A surface that mixes oily and polar groups poses an awkward problem: a binder has to cover the hydrocarbon while replacing the water it strips from amides, charges and exposed backbone. The chaperone NapD from Hahella offered such a surface, with phenylalanines and leucines set among glutamines and charged residues on its helices, next to a loop of mostly small side chains. The binder was an antibody Fv. All structures and outcomes here were computed, so they forecast binding and do not measure it.

Target sequence: MEQDEHIVSFLIQCAPQRVTFLSQQLHQPPTQEVTHSEHVGKIVVVMATTCRETVSNFLNDTPHLAGVYSVNLIYHHCERASELDRNMS

Starting design: VH: EVQLVESGGGLVQPGGSLRLSCAASGFTFSRSTMHWVRQAPGQGLEWVAYINVPYGATSYADSVKGRFTISADTSKNTAYLQMNSLRAEDTAVYYCAREPDGGGDPNPSLGLAYWGQGTLVTVSS VL: DIQMTQSPSSLSASVGDRVTITCRASQSIGNYLAWYQQKPGKAPKLLIYSATTLQSGVPSRFSGSRSGTDFTLTISSLQPEDFATYYCQQEGSSTYTFTFGQGTKVEIK

A model of the two together, with the target as the first chain:
């Protein structure tokens, strides 16, 4: 019954002129936060999900969006509900 | 070979509903951005909507917001346009179109390089 | 929505003529503009994307240029198969919409 929660951050490098458009496309559930720098063509996406496939699908699919140069995982924390309860004791 | 086949057009009364389908093949549908574009008889092209299939991001022209819904079913490689509260001015040939895969390209193509042959929707009493 | 104003709405020309069609965006869209050709009863065909880049398989007599928010499609020497209607389209800049111009019909003189 316990689920792992994945909290992940991705760095997307892309054409600077695509940053605003791509940020809108990527700001969809389960994405929690999108931060971007238009001048340097970078987007940071933070998501939280209980589905590991969502993380791998993001890595596999996002490089194929027009204007994306690369997608890199820059932070991945996997936490179980039981581990969260132990931290509170 | 990329193919897009629209279906579901027909005659409908004002206030009615239709659902258009765009069956896709020859490319990875689950990574695509799909568009609907319409053309009223004797008129120019009007962009209607897009869906970014992998992430579900959508956008609509002001003329159809609140009445039309674009969606996609990756298990069927099909995009849909649900059209509600139809009006006479919605009469048009409806095309589906696809952006090419532009990943990794420093000068990405956003043009609609692939089009279906269209399906006619007629809204008339 | 971003408005795309295309001119002229129609023109008459002879084979061999240089033809120029313009499109103006109501606000900055960068290079995100495409040009299409459409013949009666057919789906549109992409000619130019990113303002200046020729789509694969399109003859080199077609070219695109940009000056600020003004965009131009040029046909250097009109051929019989070029009599058609031409559209510009902005490609999802800051408004996340893909607005077309109203079209330019190129007719035989």
């Amino acid at each position: 019954m316990e689920q792992d929660e994945h909290i992940v951050s991705f760095l997307i490098q892309c054409a600077p002129q695509r940053v605003t458009f791509l940020s809108q496309q990527l700001h969809q559930p389960p994405t929690q936060e999108v931060t971007h720098s238009e001048h340097v063509g970078k987007i940071v996406v933070v998501m939280a999900t209980t589905c590991r496939e969502t993380v791998s699908n993001f890595l596999n699919d996002t490089p194929h969006l027009a204007g994306v140069y690369s997608v890199n995982l820059i932070y991945h924390h996997c936490e179980r509900a039981s581990e969260l309860d132990r931290n509170m004791s | 070979e990329v193919q897009l086949v629209e279906s579901g057009g027909g005659l409908v009364q004002p206030g009615g509903s239709l659902r258009l389908s765009c069956a896709a093949s020859g490319f990875t549908f689950s990574r695509s951005t799909m568009h609907w574009v319409r053309q009223a008889p004797g008129q120019g092209l009007e962009w209607v909507a897009y869906i970014n299939v992998p992430y579900g991001a959508t956008s609509y022209a002001d003329s159809v917001k609140g009445r039309f819904t674009i969606s996609a079913d990756t298990s069927k490689n099909t995009a849909y346009l649900q059209m509600n509260s139809l009006r006479a001015e919605d009469t048009a040939v409806y095309y589906c179109a696809r952006e090419p895969d532009g990943g990794g390209d420093p000068n990405p193509s956003l043009g609609l390089a692939y089009w279906g042959q269209g399906t006619l929707v007629t809204v008339s009493s | 929505d971003i408005q795309m104003t295309q001119s002229p709405s129609s023109l008459s020309a002879s084979v061999g003529d240089r033809v120029t069609i313009t499109c103006r965006a109501s606000q900055s869209i960068g290079n995100y503009l495409a040009w299409y050709q459409q013949k009666p009863g057919k789906a549109p065909k992409l000619l130019i994307y990113s303002a200046t880049t020729l789509q694969s398989g399109v003859p080199s007599r077609f070219s695109g240029s940009r000056s600020g928010t003004d965009f131009t499609l040029t046909i250097s020497s009109l051929q019989p198969e070029d009599f058609a209607t031409y559209y510009c389209q902005q490609e999802g800049s800051s408004t996340y919409t893909f607005t077309f111009g109203q079209g330019t019909k190129v007719e035989i003189k």

Numbering is sequential along each chain. Antibody residues are marked HC (heavy chain) or LC (light chain), and unmarked residues belong to the target.

Trial 1 combined HC T33D with LC S93A, and the predicted effect was negative. HC Thr33 had only grazed Gln25, as LC Ser93 had Phe21, yet the mutant had no reliable pose. Such light contacts do not explain the loss.

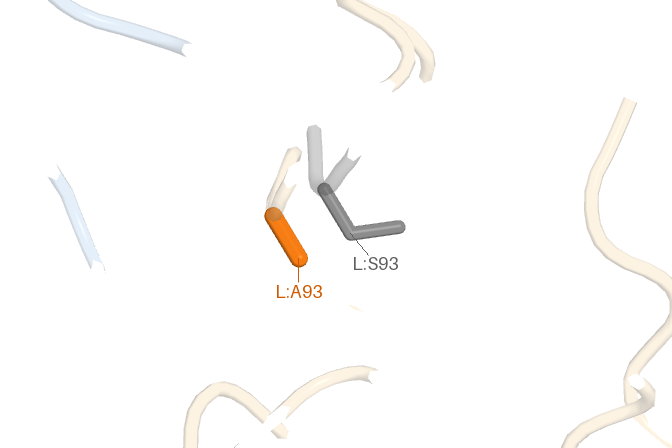
LC S93A is shown with no target residue near enough to draw; in the close-ups, old side chains are gray, new ones orange and target residues blue. The close-ups each come from a single predicted structure, whose polar contacts are dashed; the description keeps to bonds found in a majority of the models.

With LC Y32A and LC T95S in trial 2, computed binding went up sharply. In CDR-L1, LC Tyr32 had lain against Gln17 and Arg18, whereas alanine touched only Gln17. LC position 95 made no lasting contact either way. In CDR-H3, HC Asp101 and the HC Gly102 backbone gained hydrogen bonds to His64, while HC Gly104 lost its backbone bond to Val68. Removing the ring may have let the antibody settle differently, though neither mutation was tested alone. Both were carried forward.

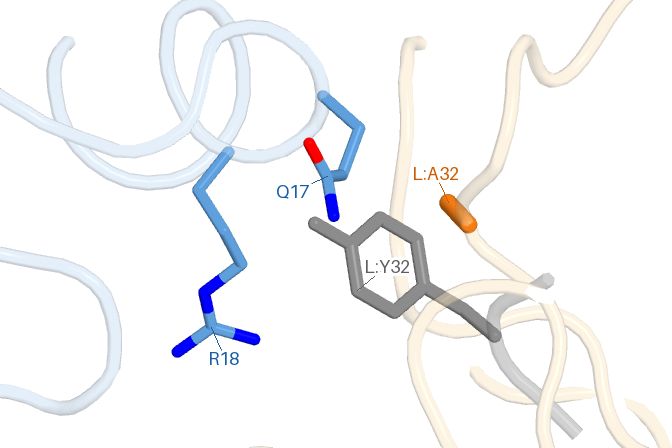
LC Y32A is shown with Gln17 and Arg18.

Trial 3, HC P100A with HC L110A, was expected to be a much weaker binder than the best design so far. Both original CDR-H3 residues had rested on Ala66, and HC Leu110 also on Arg18. No dependable pose emerged, perhaps because alanines supplied less nonpolar surface and left the loop more flexible.

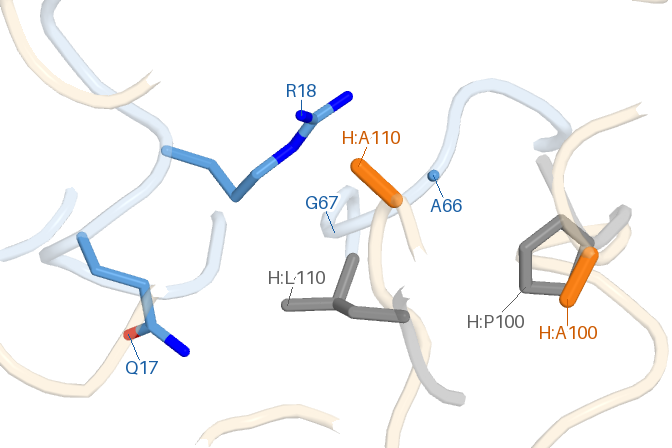
HC L110A and HC P100A appear with Gln17, Arg18, Ala66 and Gly67.

Trial 4 paired HC G102W with LC Y96H, and predicted binding was far weaker. HC Gly102 had bonded backbone to backbone with His64, while LC Tyr96 in CDR-L3 had covered Thr20, Phe21 and Gln24. Histidine offers a smaller, more polar ring, but without a trustworthy pose the blame could not be assigned.

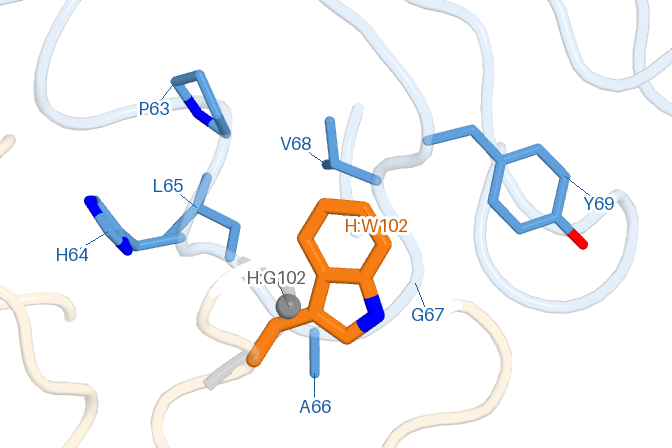
HC G102W is drawn beside the target stretch from Pro63 to Tyr69.

In trial 5, HC G102W and LC S94D sent computed binding steeply down. The tryptophan lay along Ala66 through Tyr69, but the backbone bond of position 102 to His64 disappeared. So did the contacts of HC Asp101 with His64 and the backbone bond of HC Gly103 to Pro63. LC Asp94 lost the serine's faint touch on Thr20. The added packing apparently did not offset these changes.

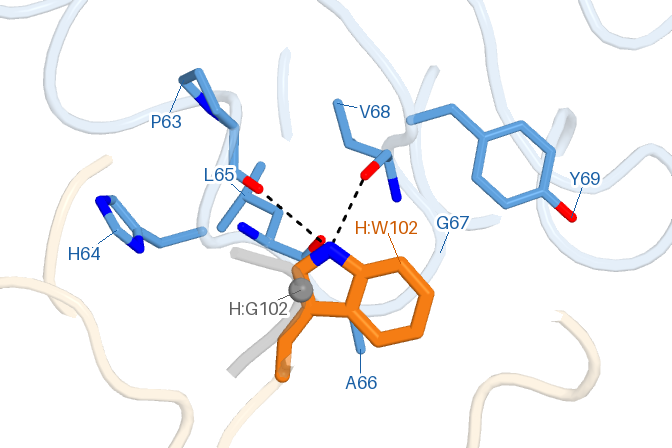
HC G102W is shown with target residues including His64, Ala66 and Tyr69.

The predicted effect of HC Y55R and HC D101Y in trial 6 was strongly negative. HC Tyr55 in CDR-H2 had nestled against Leu26, Phe58 and Leu65 and hydrogen-bonded to Thr62, and HC Asp101 had bonded to His64. The mutant could not be placed with confidence. A charged arginine plausibly suited that oily patch poorly.

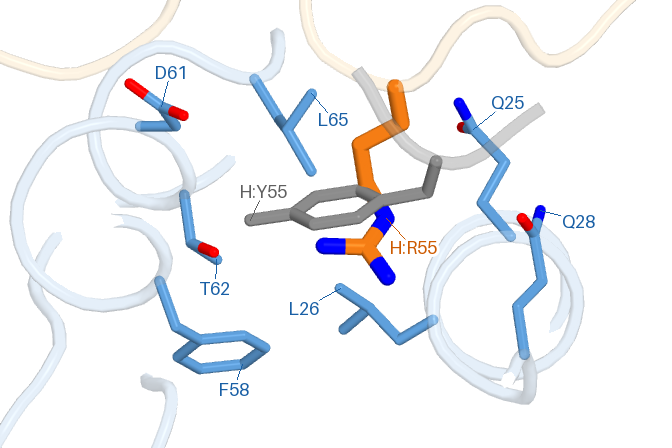
HC Y55R appears with neighbors including Leu26, Phe58, Thr62 and Leu65.

Trial 7 introduced HC Y50Q and HC P100F, giving much weaker predicted binding. HC Tyr50 had pressed on Phe21 and Gln25 and bonded to Gln24, and HC Pro100 had touched Ala66. No clear pose remained. Glutamine can hydrogen-bond but lacks an aromatic face, and phenylalanine cannot restrain a backbone as proline does, so either could have mattered.

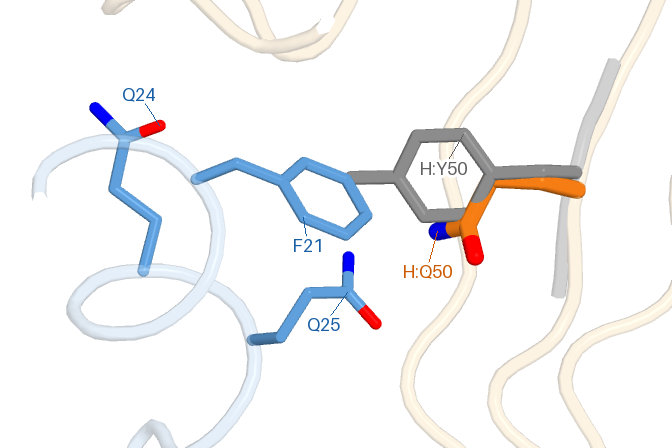
HC Y50Q is shown with Phe21, Gln24 and Gln25.

For trial 8, HC E99P with LC S50D, computed binding fell a long way. HC Glu99 had formed a salt bridge with Arg18 and leaned on Ala66, while LC Ser50 in CDR-L2 had bonded to Gln17. The new pose was uncertain, but proline could not have supplied the countercharge for Arg18.

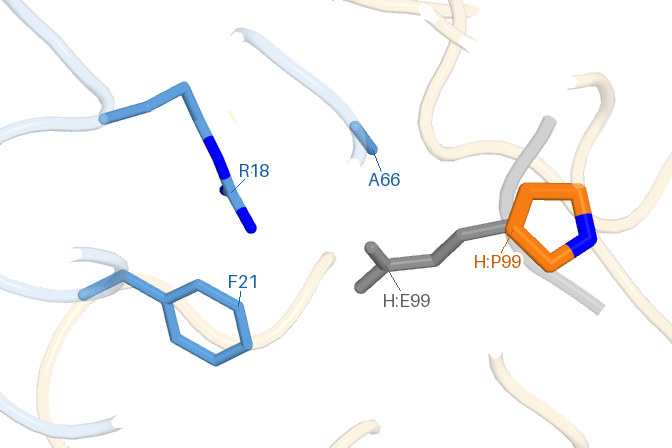
HC E99P is drawn with Arg18, Phe21 and Ala66.

HC Y55I and LC S95N, in trial 9, produced a design expected to bind far more weakly. Isoleucine reached only Gln25, abandoning the tyrosine's hydrophobic patch and Thr62. The salt bridge from HC Arg31 to Asp61 and the bond from HC Tyr50 to Gln24 also vanished. LC position 95 still had no steady partner, which pointed toward the missing tyrosine as the cause.

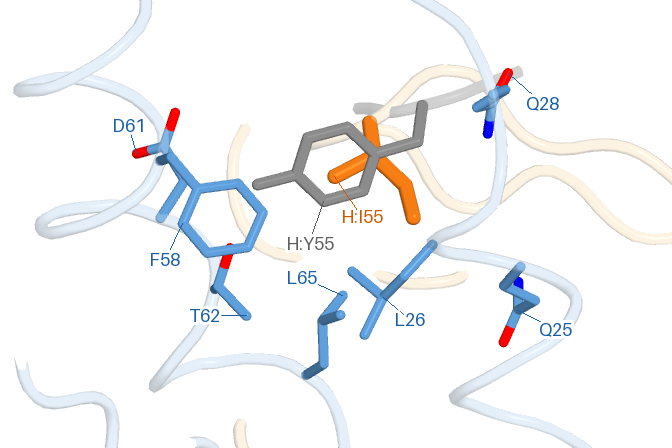
HC Y55I appears with Gln25, Leu26, Phe58, Thr62 and nearby residues.

Trial 10 tested HC N52F with HC P108T, and the predicted effect was heavily negative. HC Asn52 had hydrogen-bonded to Gln25, whereas phenylalanine, which has no polar group, lay against Leu65. Threonine lost the proline's contacts with Gly67 and Tyr69. Although CDR-H3 gained contacts with Pro63 and Tyr69 elsewhere, HC Tyr50 lost its bond to Gln24 and HC Tyr55 left Leu26, suggesting that CDR-H2 had been unseated.

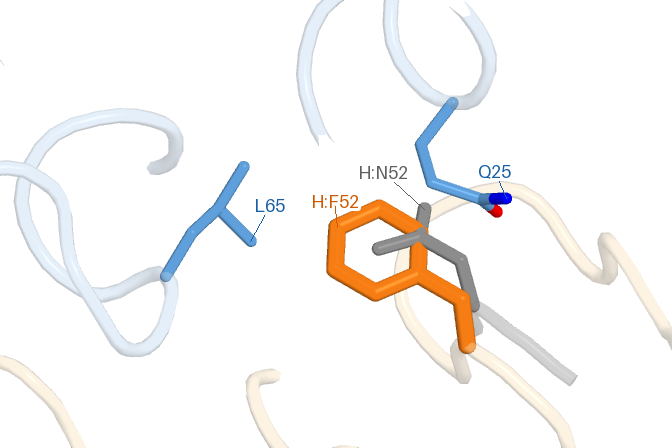
HC N52F is shown with Gln25 and Leu65.

After HC P106T and LC S94Y in trial 11, predicted binding was essentially unchanged. HC Pro106 had merely brushed Tyr69, and threonine made no stable contact. LC Tyr94 reached further than serine, resting on Thr20 and Glu38 and bonding to the latter. The new contacts brought no net gain, and neither mutation was kept.

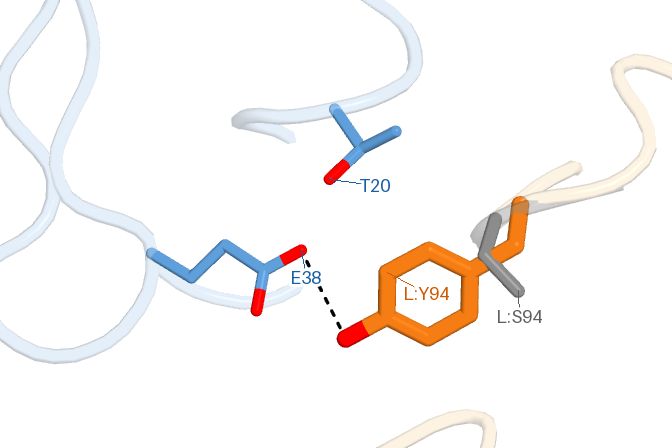
LC S94Y is drawn with Thr20 and Glu38.

Trial 12 brought HC Y55L and HC G103K, and computed binding dropped greatly. Leucine touched Gln25 and Leu26 but missed Phe58, Leu65 and Thr62, suggesting that hydrophobicity alone could not replace tyrosine's reach and hydroxyl. HC Lys103 kept the backbone bond to Pro63 and added packing on Pro63 and His64. Gln24 exchanged HC Tyr50 for LC Tyr96 as its bonding partner, and HC Asn52 no longer packed against Gln25.

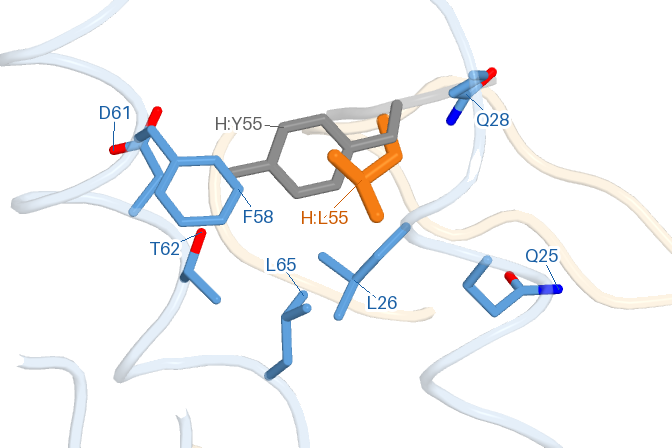
HC Y55L appears with target residues including Gln25, Leu26, Phe58 and Thr62.

In trial 13, HC N52P and HC L110I made predicted binding much weaker. Proline still touched Gln25 but could not form the asparagine's hydrogen bond. Isoleucine kept Arg18 and traded Ala66 for Gly67. HC Tyr50 again lost its bond to Gln24, and LC Tyr96 slipped off Phe21, so the disturbance seemed to extend along that helix.

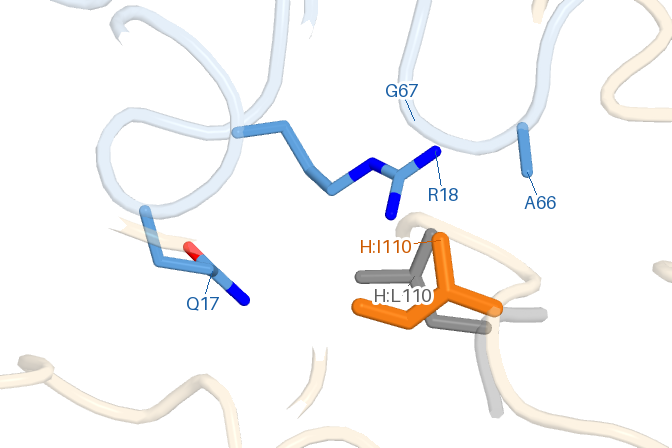
HC L110I is shown with Gln17, Arg18, Ala66 and Gly67.

Trial 14 joined HC D101V to HC G102W, and the predicted effect was positive. Valine gave up the aspartate's bond to His64 and only skimmed it. HC Trp102, however, kept its backbone pairing with His64, bonded to it further, and spread across His64 and Ala66 through Tyr69. HC Gly103 let go of Pro63, and HC Pro108 of Gly67 and Tyr69. Compared with trials 4 and 5, the tryptophan's value evidently depended on its accompanying mutation; perhaps valine let it lie flat while staying anchored. Both mutations were retained.

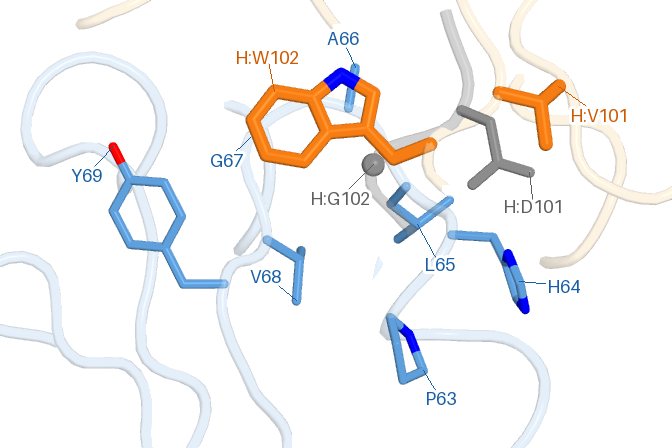
HC G102W and HC D101V are drawn against Pro63 through Tyr69.

With HC L110I and LC G30T, trial 15 was expected to be a stronger binder. This time isoleucine held both Arg18 and Ala66 while adding Gly67. LC Thr30 lightly touched Gln17, where glycine had made no steady contact. HC Glu99 gained packing on Ala66, and HC Tyr55 lost Leu65. The pair was carried forward, and the result suggested that the proline, or the earlier CDR-H3 context, lay behind the loss in trial 13.

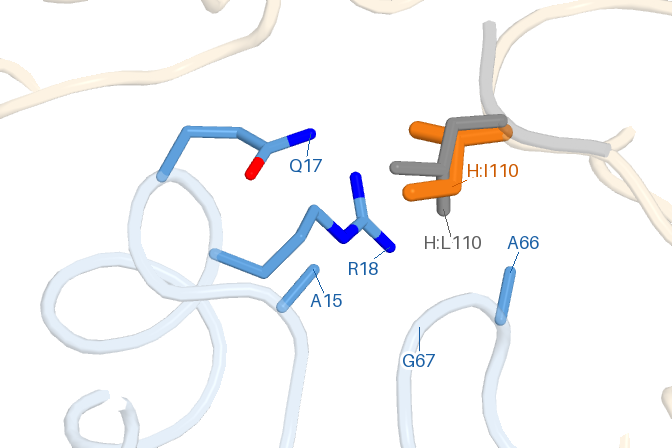
HC L110I appears with Ala15, Gln17, Arg18, Ala66 and Gly67.

Trial 16 made HC Y55N and LC Y96R, and computed binding went down. The antibody adopted a different pose. HC position 55 left Leu26, Gln28, Phe58 and Thr62 for Tyr69 and the backbone of Pro63 and Val68. LC position 96 moved from Thr20 and Gln24 to Asp61 and His64. The two tyrosines had probably helped to fix the original orientation.

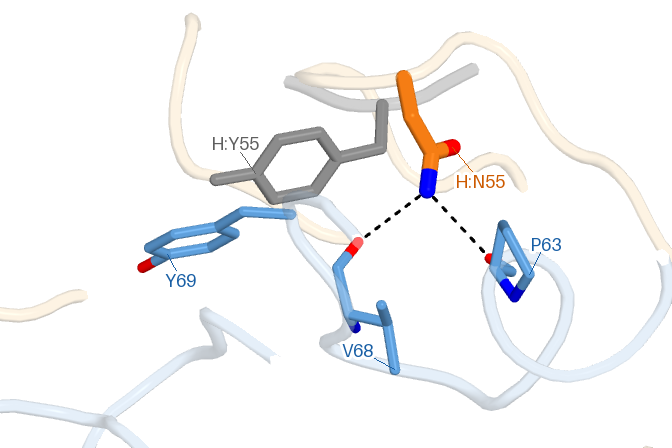
HC Y55N is shown with Pro63, Val68 and Tyr69, with the old binder superimposed on the new pose.

The best design overall came from trial 15. It carried HC D101V, G102W and L110I with LC G30T, Y32A and T95S, and was predicted to bind far more strongly than the start, through a confidently modelled interface.

Final design: VH: EVQLVESGGGLVQPGGSLRLSCAASGFTFSRSTMHWVRQAPGQGLEWVAYINVPYGATSYADSVKGRFTISADTSKNTAYLQMNSLRAEDTAVYYCAREPVWGGDPNPSIGLAYWGQGTLVTVSS VL: DIQMTQSPSSLSASVGDRVTITCRASQSITNALAWYQQKPGKAPKLLIYSATTLQSGVPSRFSGSRSGTDFTLTISSLQPEDFATYYCQQEGSSSYTFTFGQGTKVEIK

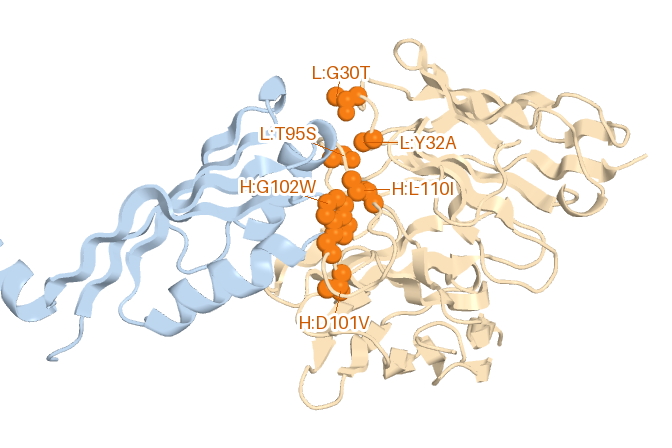
The whole final complex shows the target in pale blue, the binder in pale orange and side chains that differ from the start as orange spheres.

Mutations always came in pairs, so preferences at single positions remain inferences. On the helices, the predictions favored aromatic rings with polar tips: HC Tyr55 for Leu26, Phe58 and Thr62, HC Tyr50 for Phe21 and Gln24, and LC Tyr96 for Thr20 and Gln24. LC Phe98 added cover on Phe21, and the small amide of HC Asn52 suited Gln25. Opposite charges met Arg18 (HC Glu99) and Asp61 (HC Arg31), while Gln17 was served by small residues such as LC Ala32 and LC Ser50. Along His64 to Tyr69, the predictions favored HC Trp102 with its backbone bond intact and valine beside it, plus a branched hydrophobe at HC 110. They argued against replacing those three tyrosines, removing HC Pro100 or HC Glu99, putting a nonpolar residue at HC 52, or adding packing at the expense of the hydrogen bonds that appeared to hold the pose.